Q: The target is a MaoC-like domain-containing protein: MTNVVNDQAPFSDVIHFEDFALGDHFRYGAYEMKRDEMIAFAEQFDPEPFHLDADAAKAMGWDDLIASGPHVCSAWRRMSKDAFTAADAFVSPGWDAIRWRMPVLVGHILTVTSEVIEARPLKSRPNLGYVEFNNVIRNQHDDITTTMVTKWMIHRRSGD

The starting nanobody is: EVQLVESGGGVVQPGGSLRLSCAASGFTLRGLNLYWYRQAAGIERELIASIISNGRLSYVDSVKGRFTISRDNSENTMYLQMNSLRAEDTGLYYCTAEPALYRLRGPGEGPGYWGQGTLVTVSS

Predicted complex (target, then binder):
């Protein structure tokens, strides 16, 4: 296989609603799940023994400390923010259909594929469009760890 | 011509060190996500180290503390410094580069990677 340069890779300008079409796929990441960050998150938000203590996780049959589910979603958010930093975003109205399909362990390196499953103008806010993504989060072994649907309101390009 | 070319592989004793290079020609590495993969005989290729466009580093546990990925934009080259090598590090090492974000035209393969790989053999 020869080198393939993705001819859609550079968004040379600010990203707007019109840059998204139904069926577009985006790939981004990576994000390493680090032990100290996983423990800190769990201490604050999800203090289950198997998120705080590797021996507790091993007693339950896992190879090491496992990440809190919400932390994996937060890792997704960090990856998506970094990837789409040039977007003229408004807000997100929510996330749906979160499924934690397998444990995320210390040292997993996560990447994302996001598919546009809906893209439409907002009738009530004519300067905004709505984009909905199906997200698949994989570890470095290409195993699907998490799937989630995310929603985004993003500014339309001006008519100029 | 657009290429990534790996070099620096060889035969080394356990506990030894090697430095792999991945030189880009025809395009610049600056601003790209850069990765090293390893493939042992009979096993799927695995990601072992990355440096993404914002500088964040990642390593799989089996190489953490022993391997260091780095980028030199002035030489348009990335490196993998491998220390404290073990027999299980034997394999074919590939580098890849890709945009931090890219769009595909539809279902299908993402961007490929290239290079023939460079062979690392750790044997006594």
């Amino acid at each position: 296989m020869t080198n393939v340069v993705n001819d859609q890779a550079p968004f040379s300008d600010v990203i707007h609603f019109e840059d998204f079409a139904l069926g577009d796929h985006f790939r981004y990441g990576a994000y390493e799940m680090k032990r100290d960050e996983m423990i800190a998150f769990a201490e604050q938000f999800d203090p289950e023994p198997f998120h705080l203590d590797a021996d507790a996780a091993k007693a339950m049959g896992w190879d090491d400390l496992i990440a809190s589910g919400p932390h994996v979603c937060s890792a997704w958010r960090r990856m998506s923010k970094d990837a789409f930093t040039a977007a003229d975003a408004f807000v997100s109205p929510g996330w749906d259909a979160i499924r934690w399909r397998m444990p995320v362990l210390v040292g997993h390196i996560l990447t994302v594929t996001s598919e546009v499953i809906e893209a439409r103008p907002l009738k009530s806010r004519p300067n905004l469009g709505y984009v909905e993504f199906n997200n698949v989060i994989r570890n470095q072994h290409d195993d699907i760890t998490t799937t989630m649907v995310t929603k985004w309101m993003i500014h339309r390009r001006s008519g100029d | 011509e657009v290429q990534l070319v790996e070099s620096g592989g060889g035969v080394v004793q356990p506990g030894g060190s090697l430095r792999l290079s991945c030189a880009a020609s025809g395009f610049t590495l600056r601003g790209l996500n850069l990765y090293w993969y390893r493939q042992a005989a009979g096993i799927e290729r695995e990601l072992i180290a990355s440096i993404i466009s914002n500088g964040r580093l990642s390593y799989v546990d089996s190489v953490k503390g022993r391997f260091t990925i780095s980028r030199d934009n002035s030489e348009n080259t990335m490196y993998l410094q491998m220390n404290s090598l073990r027999a299980e590090d034997t394999g074919l090492y590939y580098c890849t580069a890709e945009p931090a974000l890219y769009r595909l035209r539809g279902p299908g393969e993402g961007p490929g990677y290239w290079g023939q790989g460079t062979l690392v053999t750790v044997s006594s």

A: All structures and outcomes here are computed predictions, untested by experiment.

Q: Numbering sequentially along each chain, is changing the binder's Leu57 to Phe and Ser58 to Arg, in CDR2, predicted to strengthen or weaken binding?

A: Predicted to weaken it. Neither design can be placed reliably on the target, so contacts offer no explanation. The starting nanobody remains the parent.

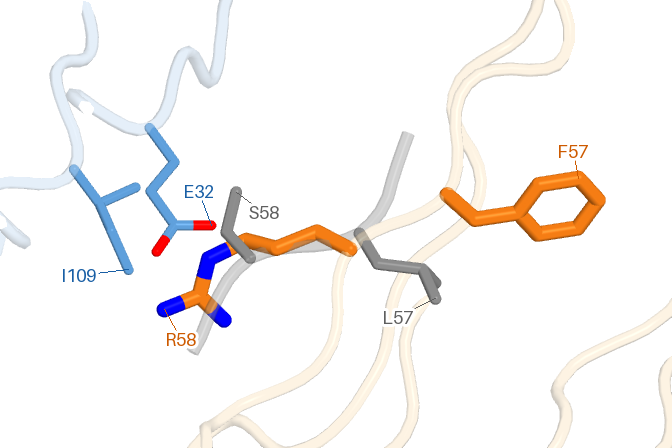
Leu57 to Phe and Ser58 to Arg near target Glu32 and Ile109, with old side chains gray, new ones orange and target residues blue. Dashes in these pictures mark polar contacts in a single prediction; a bond that most other predictions lack is treated as absent in the text.

Q: Does Ser58 to Lys, with Arg105 to Gln in CDR3, favour binding or disfavour it?

A: Disfavours it, in the prediction. Again there is no dependable binding position to interpret.

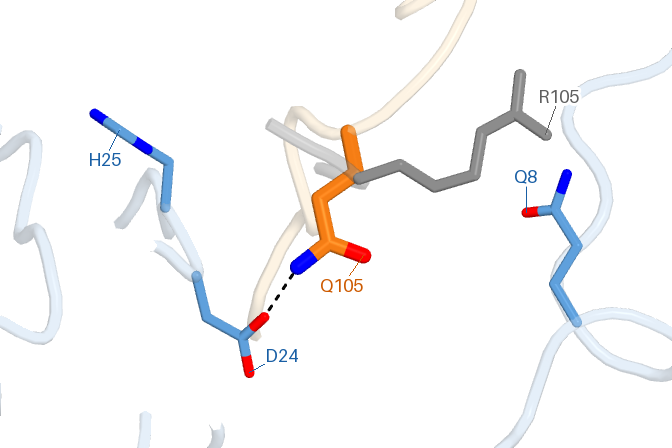
Arg105 to Gln, with target Gln8, Asp24 and His25.

Q: How would you sort Ala100 to His plus Leu101 to Ile, in CDR3: stronger binder, weaker binder or no change?

A: A far stronger predicted binder, and the new parent. The nanobody now has a defined position. His100 rests against target Ala83 and hydrogen-bonds to its backbone, while Ile101 nestles among target Phe11, Phe26, Tyr28, Ala83 and Phe84. This largely aromatic patch probably anchors the loop, though neither edit can be credited alone.

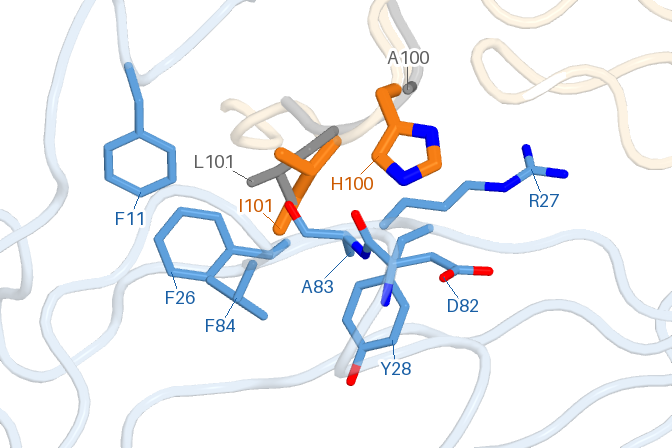
Ala100 to His and Leu101 to Ile, with target Phe11, Phe26, Tyr28, Ala83 and Phe84.

Q: Leu32 in CDR1 and Tyr113 in CDR3 touch target Val5, and Tyr113 also hydrogen-bonds to target Val4's backbone. Does Leu32 to Ile with Tyr113 to Arg enhance affinity over the parent?

A: No, predicted affinity is diminished. The binder shifts, and neither new residue keeps a steady contact. Losing the nonpolar hold on the target's N-terminal loop may be the cost.

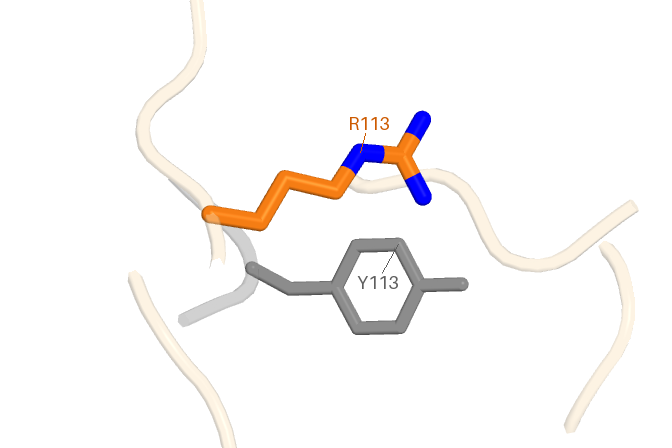
Tyr113 to Arg, with the parent laid onto the variant's pose and no target residue close enough to draw.

Q: CDR2's Asn54 hydrogen-bonds to target Asp82. CDR3's Arg103 forms a salt bridge with target Asp24 and hydrogen-bonds to the target backbone at Gln8 and Asp19. Should Asn54 to Leu with Arg103 to Asp strengthen or weaken binding?

A: It is predicted to weaken it greatly, leaving no reliable placement. Leucine's side chain cannot hydrogen-bond, and aspartate would probably repel target Asp24, so either edit could be responsible.

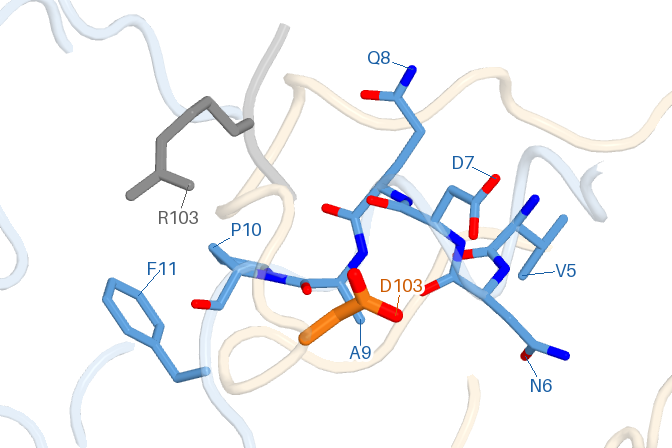
Arg103 to Asp, laid onto the parent's pose, with target Asp7, Gln8 and Pro10.

Q: Ile101 sits in the target's aromatic patch, while CDR3's Pro111 has no lasting contact. Is binding favoured or disfavoured by Ile101 to Gln with Pro111 to Val?

A: Heavily disfavoured in the prediction, and the binder's position becomes uncertain. A polar amide likely suits that oily patch poorly, and removing proline may loosen the loop.

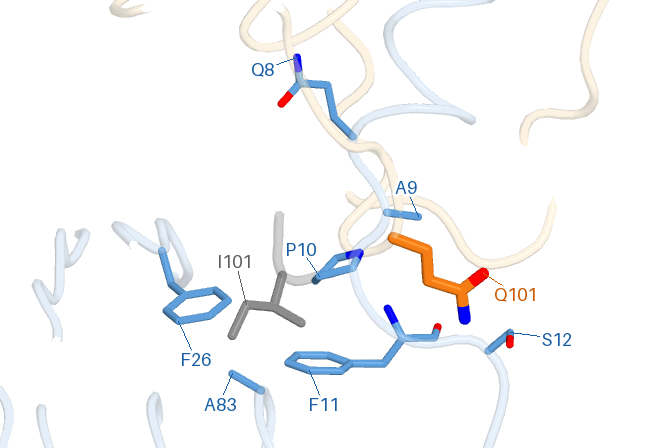
Ile101 to Gln, laid onto the parent's pose, with target Phe11, Phe26 and Ala83.

Q: Ser58 lies against target Glu32 and Ile109, hydrogen-bonding to the former's backbone. Where does Ser58 to Arg with Pro111 to Ile belong: stronger, weaker or unchanged?

A: Much weaker, as modelled, with no trustworthy placement. Arginine may be too bulky for serine's spot, though losing proline could also matter.

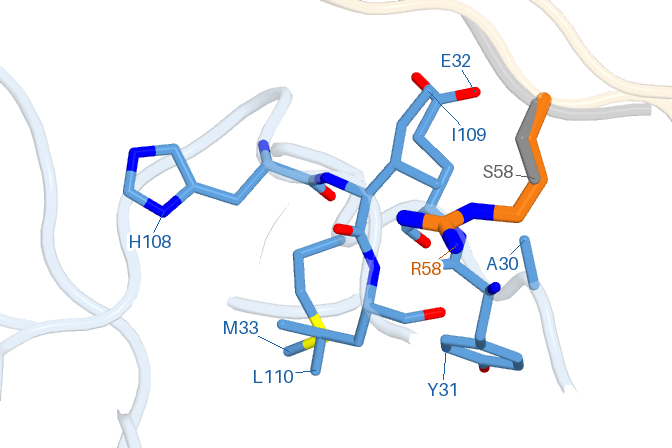
Ser58 to Arg, laid onto the parent's pose, with target Tyr31, Glu32 and Ile109.

Q: Does affinity improve with Ser58 to Ile, beside target Glu32, and Ile101 to Met, in the aromatic patch?

A: No, computed affinity falls. Ile58 keeps serine's neighbours but loses its hydrogen bond, while Met101 keeps the patch and adds target Pro10. Framework residues Glu46 and Leu47 lose interactions with the target's Gln140–His141 loop. These losses plausibly outweigh the added packing.

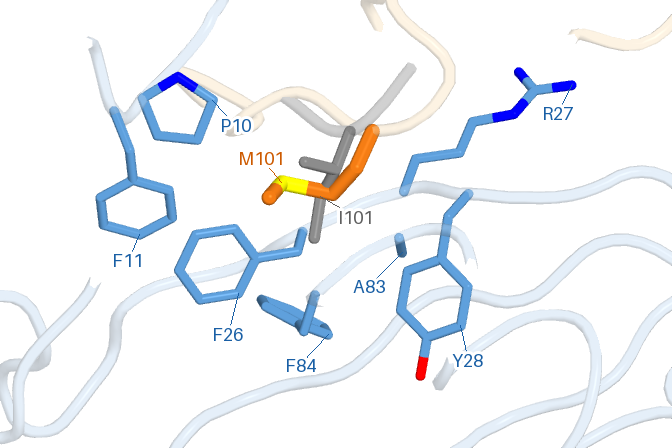
Ile101 to Met, with target Pro10, Phe11, Phe26, Tyr28 and Phe84.

Q: CDR1's Phe27 grazes target Asn3 and Asn6, and CDR2's Ser50 just reaches target Ala30. Would Phe27 to Tyr with Ser50 to Asp strengthen or weaken binding?

A: It is expected to weaken it sharply, and no dependable complex emerges. Such light contacts explain little, though a charge at position 50 may be costly to bury.

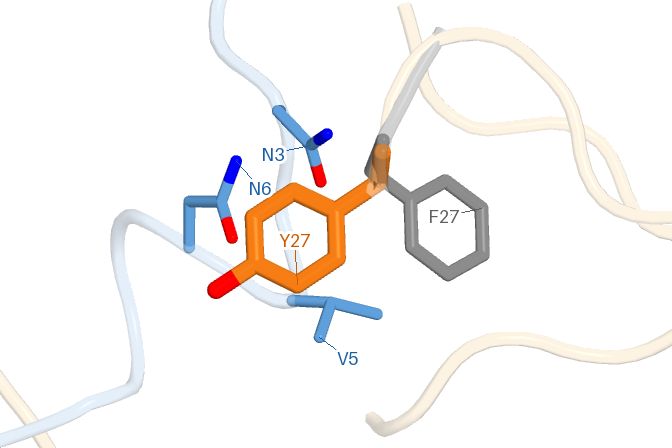
Phe27 to Tyr, laid onto the parent's pose, with target Asn3, Val5 and Asn6.

Q: Next to Ile101 in the patch, Tyr102 touches target Gln8 and hydrogen-bonds with target Arg27. Does Ile101 to Leu with Tyr102 to Gln favour or disfavour binding?

A: The prediction favours it greatly, and this variant becomes the parent. Leu101 contacts target Phe11, Phe26, Ala83 and Phe84. Gln102 keeps the backbone pairing with target Arg27 and meets target Asn6. Binder Leu104 now touches target Phe26, and binder Glu109's backbone bonds to target Arg27, suggesting that the whole loop sits better. Since leucine was the starting residue, isoleucine is evidently not essential.

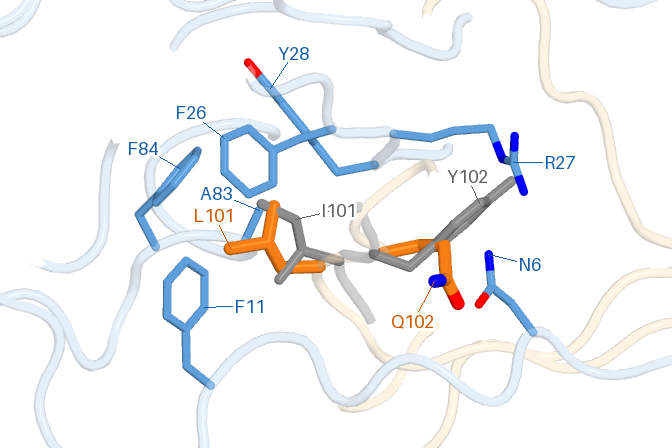
Ile101 to Leu and Tyr102 to Gln, with target Asn6, Phe26, Arg27 and Phe84.

Q: Ser50 still skims target Ala30, and CDR3's Gly112 has no persistent contact. Is Ser50 to Asp with Gly112 to Pro stronger, weaker or unchanged?

A: Far weaker by prediction, without a settled position. Both variants carrying Asp50 fare badly, casting suspicion on the charge, but proline could also distort CDR3.

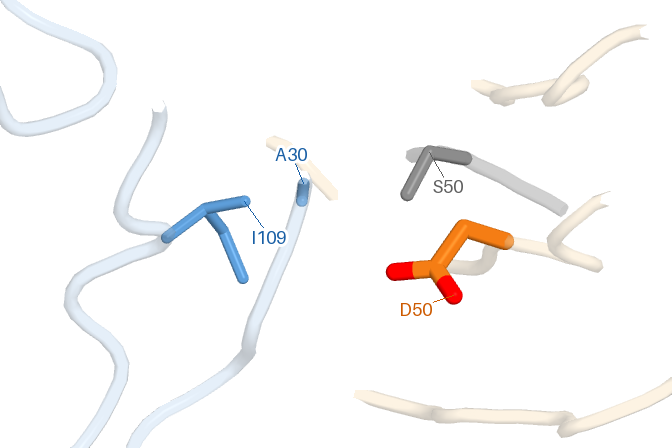
Ser50 to Asp, with target Ala30 and Ile109.

Q: Asn54 hydrogen-bonds to target Asp82. Arg56 forms a salt bridge with that aspartate, bonds to target Ala30's backbone and lies near the like-charged target Arg78. Does Asn54 to Tyr with Arg56 to Asn enhance affinity?

A: No, modelled affinity is greatly diminished. Tyr54 finds no steady partner, Asn56 only brushes target Lys34, and framework interactions with target Gln140 and His141 are lost. Giving up both links to the aspartate probably hurts.

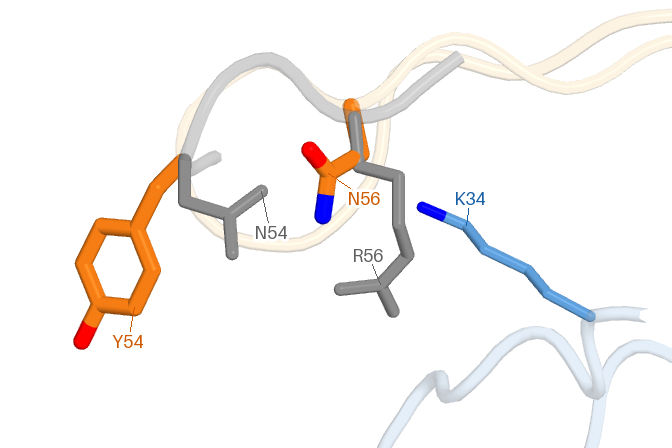
Asn54 to Tyr and Arg56 to Asn near target Lys34, with the parent laid onto the variant's pose.

Q: CDR3's Pro107 leans on target His25. Is Pro107 to Asp, with Asn54 to Ser beside target Asp82, predicted to strengthen or weaken binding?

A: Predicted to weaken it severely, leaving the placement unresolved. Serine may be too short to reach target Asp82, while Asp107 replaces a rigid, nonpolar ring with a charge.

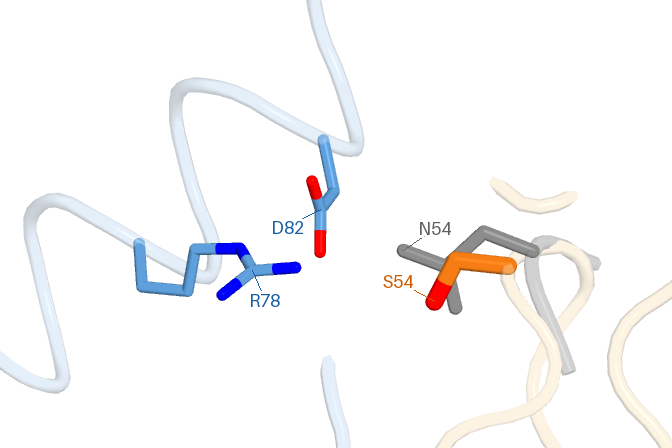
Asn54 to Ser, with target Arg78 and Asp82.

Q: CDR2's Ile52 lightly contacts target Gly29, Ala30 and Asp82, and His100 bonds to target Ala83's backbone. Does Ile52 to Leu with His100 to Pro favour binding or disfavour it?

A: Favours it, as computed, making this the parent. Leu52 skims target Gly29 and Ala30, and Pro100 brushes target Arg27, Tyr28, Gly29 and Ala83. Some hydrogen bonds disappear, including histidine's, but the backbones of binder Asp61 and Gly110 gain bonds to target Gly107 and Arg27, respectively. Proline may hold CDR3 in a useful shape, though its effect is not isolated.

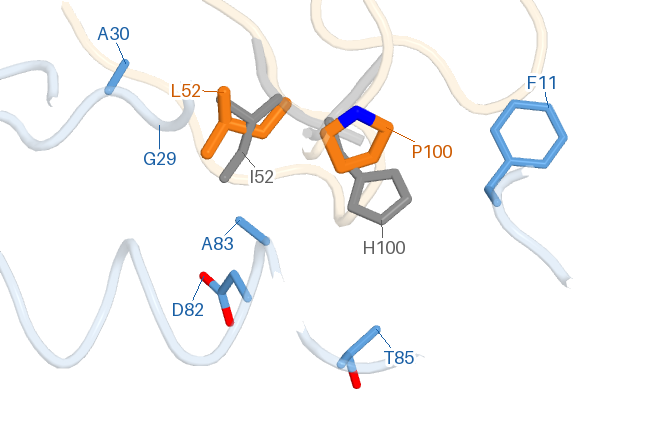
Ile52 to Leu and His100 to Pro, with target Gly29, Ala30, Asp82 and Ala83.

Q: Leu32 now lacks a stable contact, and Leu101 sits against target Phe26, Tyr28, Ala83 and Phe84. Which bin takes Leu32 to Tyr with Leu101 to Met: stronger, weaker or no change?

A: A much weaker predicted binder. Tyr32 grazes target Pro10 and Met101 adds target Phe11, but framework interactions with target Gln140 and His141 are lost, as in the other Met101 variant. The longer side chain may disturb the binder's seating, although Tyr32 could contribute.

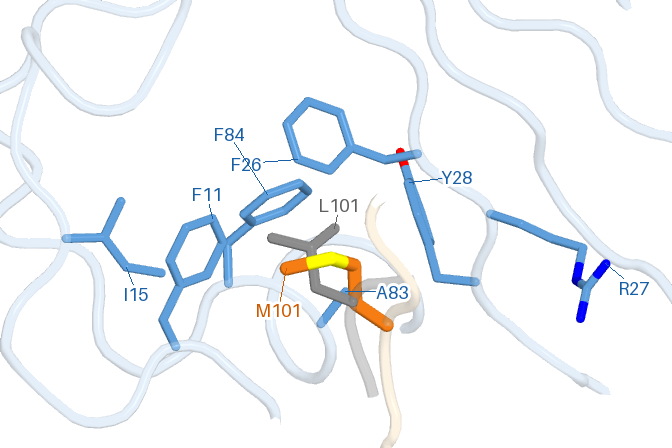
Leu101 to Met, with target Phe11, Phe26, Tyr28 and Phe84.

Q: Which design is best overall?

A: The one carrying Ile52 to Leu, Ala100 to Pro and Tyr102 to Gln, with a confidently modelled interface and far better predicted binding than the start: EVQLVESGGGVVQPGGSLRLSCAASGFTLRGLNLYWYRQAAGIERELIASILSNGRLSYVDSVKGRFTISRDNSENTMYLQMNSLRAEDTGLYYCTAEPPLQRLRGPGEGPGYWGQGTLVTVSS

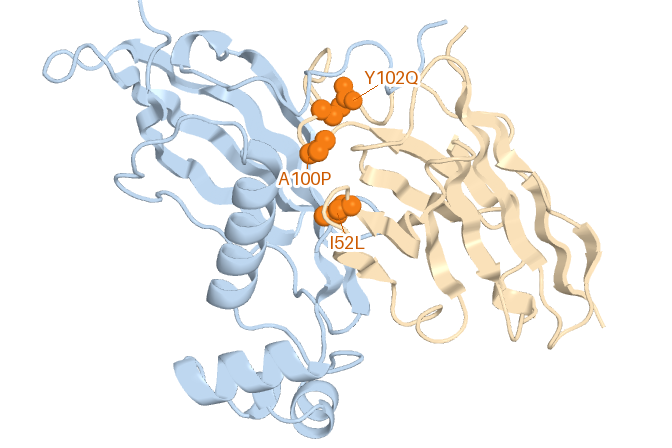
The whole final complex, with the target pale blue, the binder pale orange and side chains that differ from the start as orange spheres.

Q: What does this target want from a binder?

A: The predictions favour a CDR3 with a branched hydrophobic residue at 101, against target Phe26, Tyr28, Ala83 and Phe84. Beside it, the backbones of Gln102 and Leu104 pair with target Arg27 and His25. Complementary charges flank this anchor, with Glu98 meeting target Arg27 and Arg103 meeting target Asp24.

In CDR2 they favour compact hydrogen-bonding side chains: Asn54 for target Asp82, and Ser58 for target Glu32's backbone. The framework contributes too, with Glu46 and Leu47 against the target's Gln140 loop and Lys64 forming a salt bridge with target Glu32.

They disfavour variants with glutamine or methionine at 101, bulk at 58, replacements for Asn54, or aspartate at 50, 103 or 107. Because the edits all come in pairs, each single-position preference remains an inference.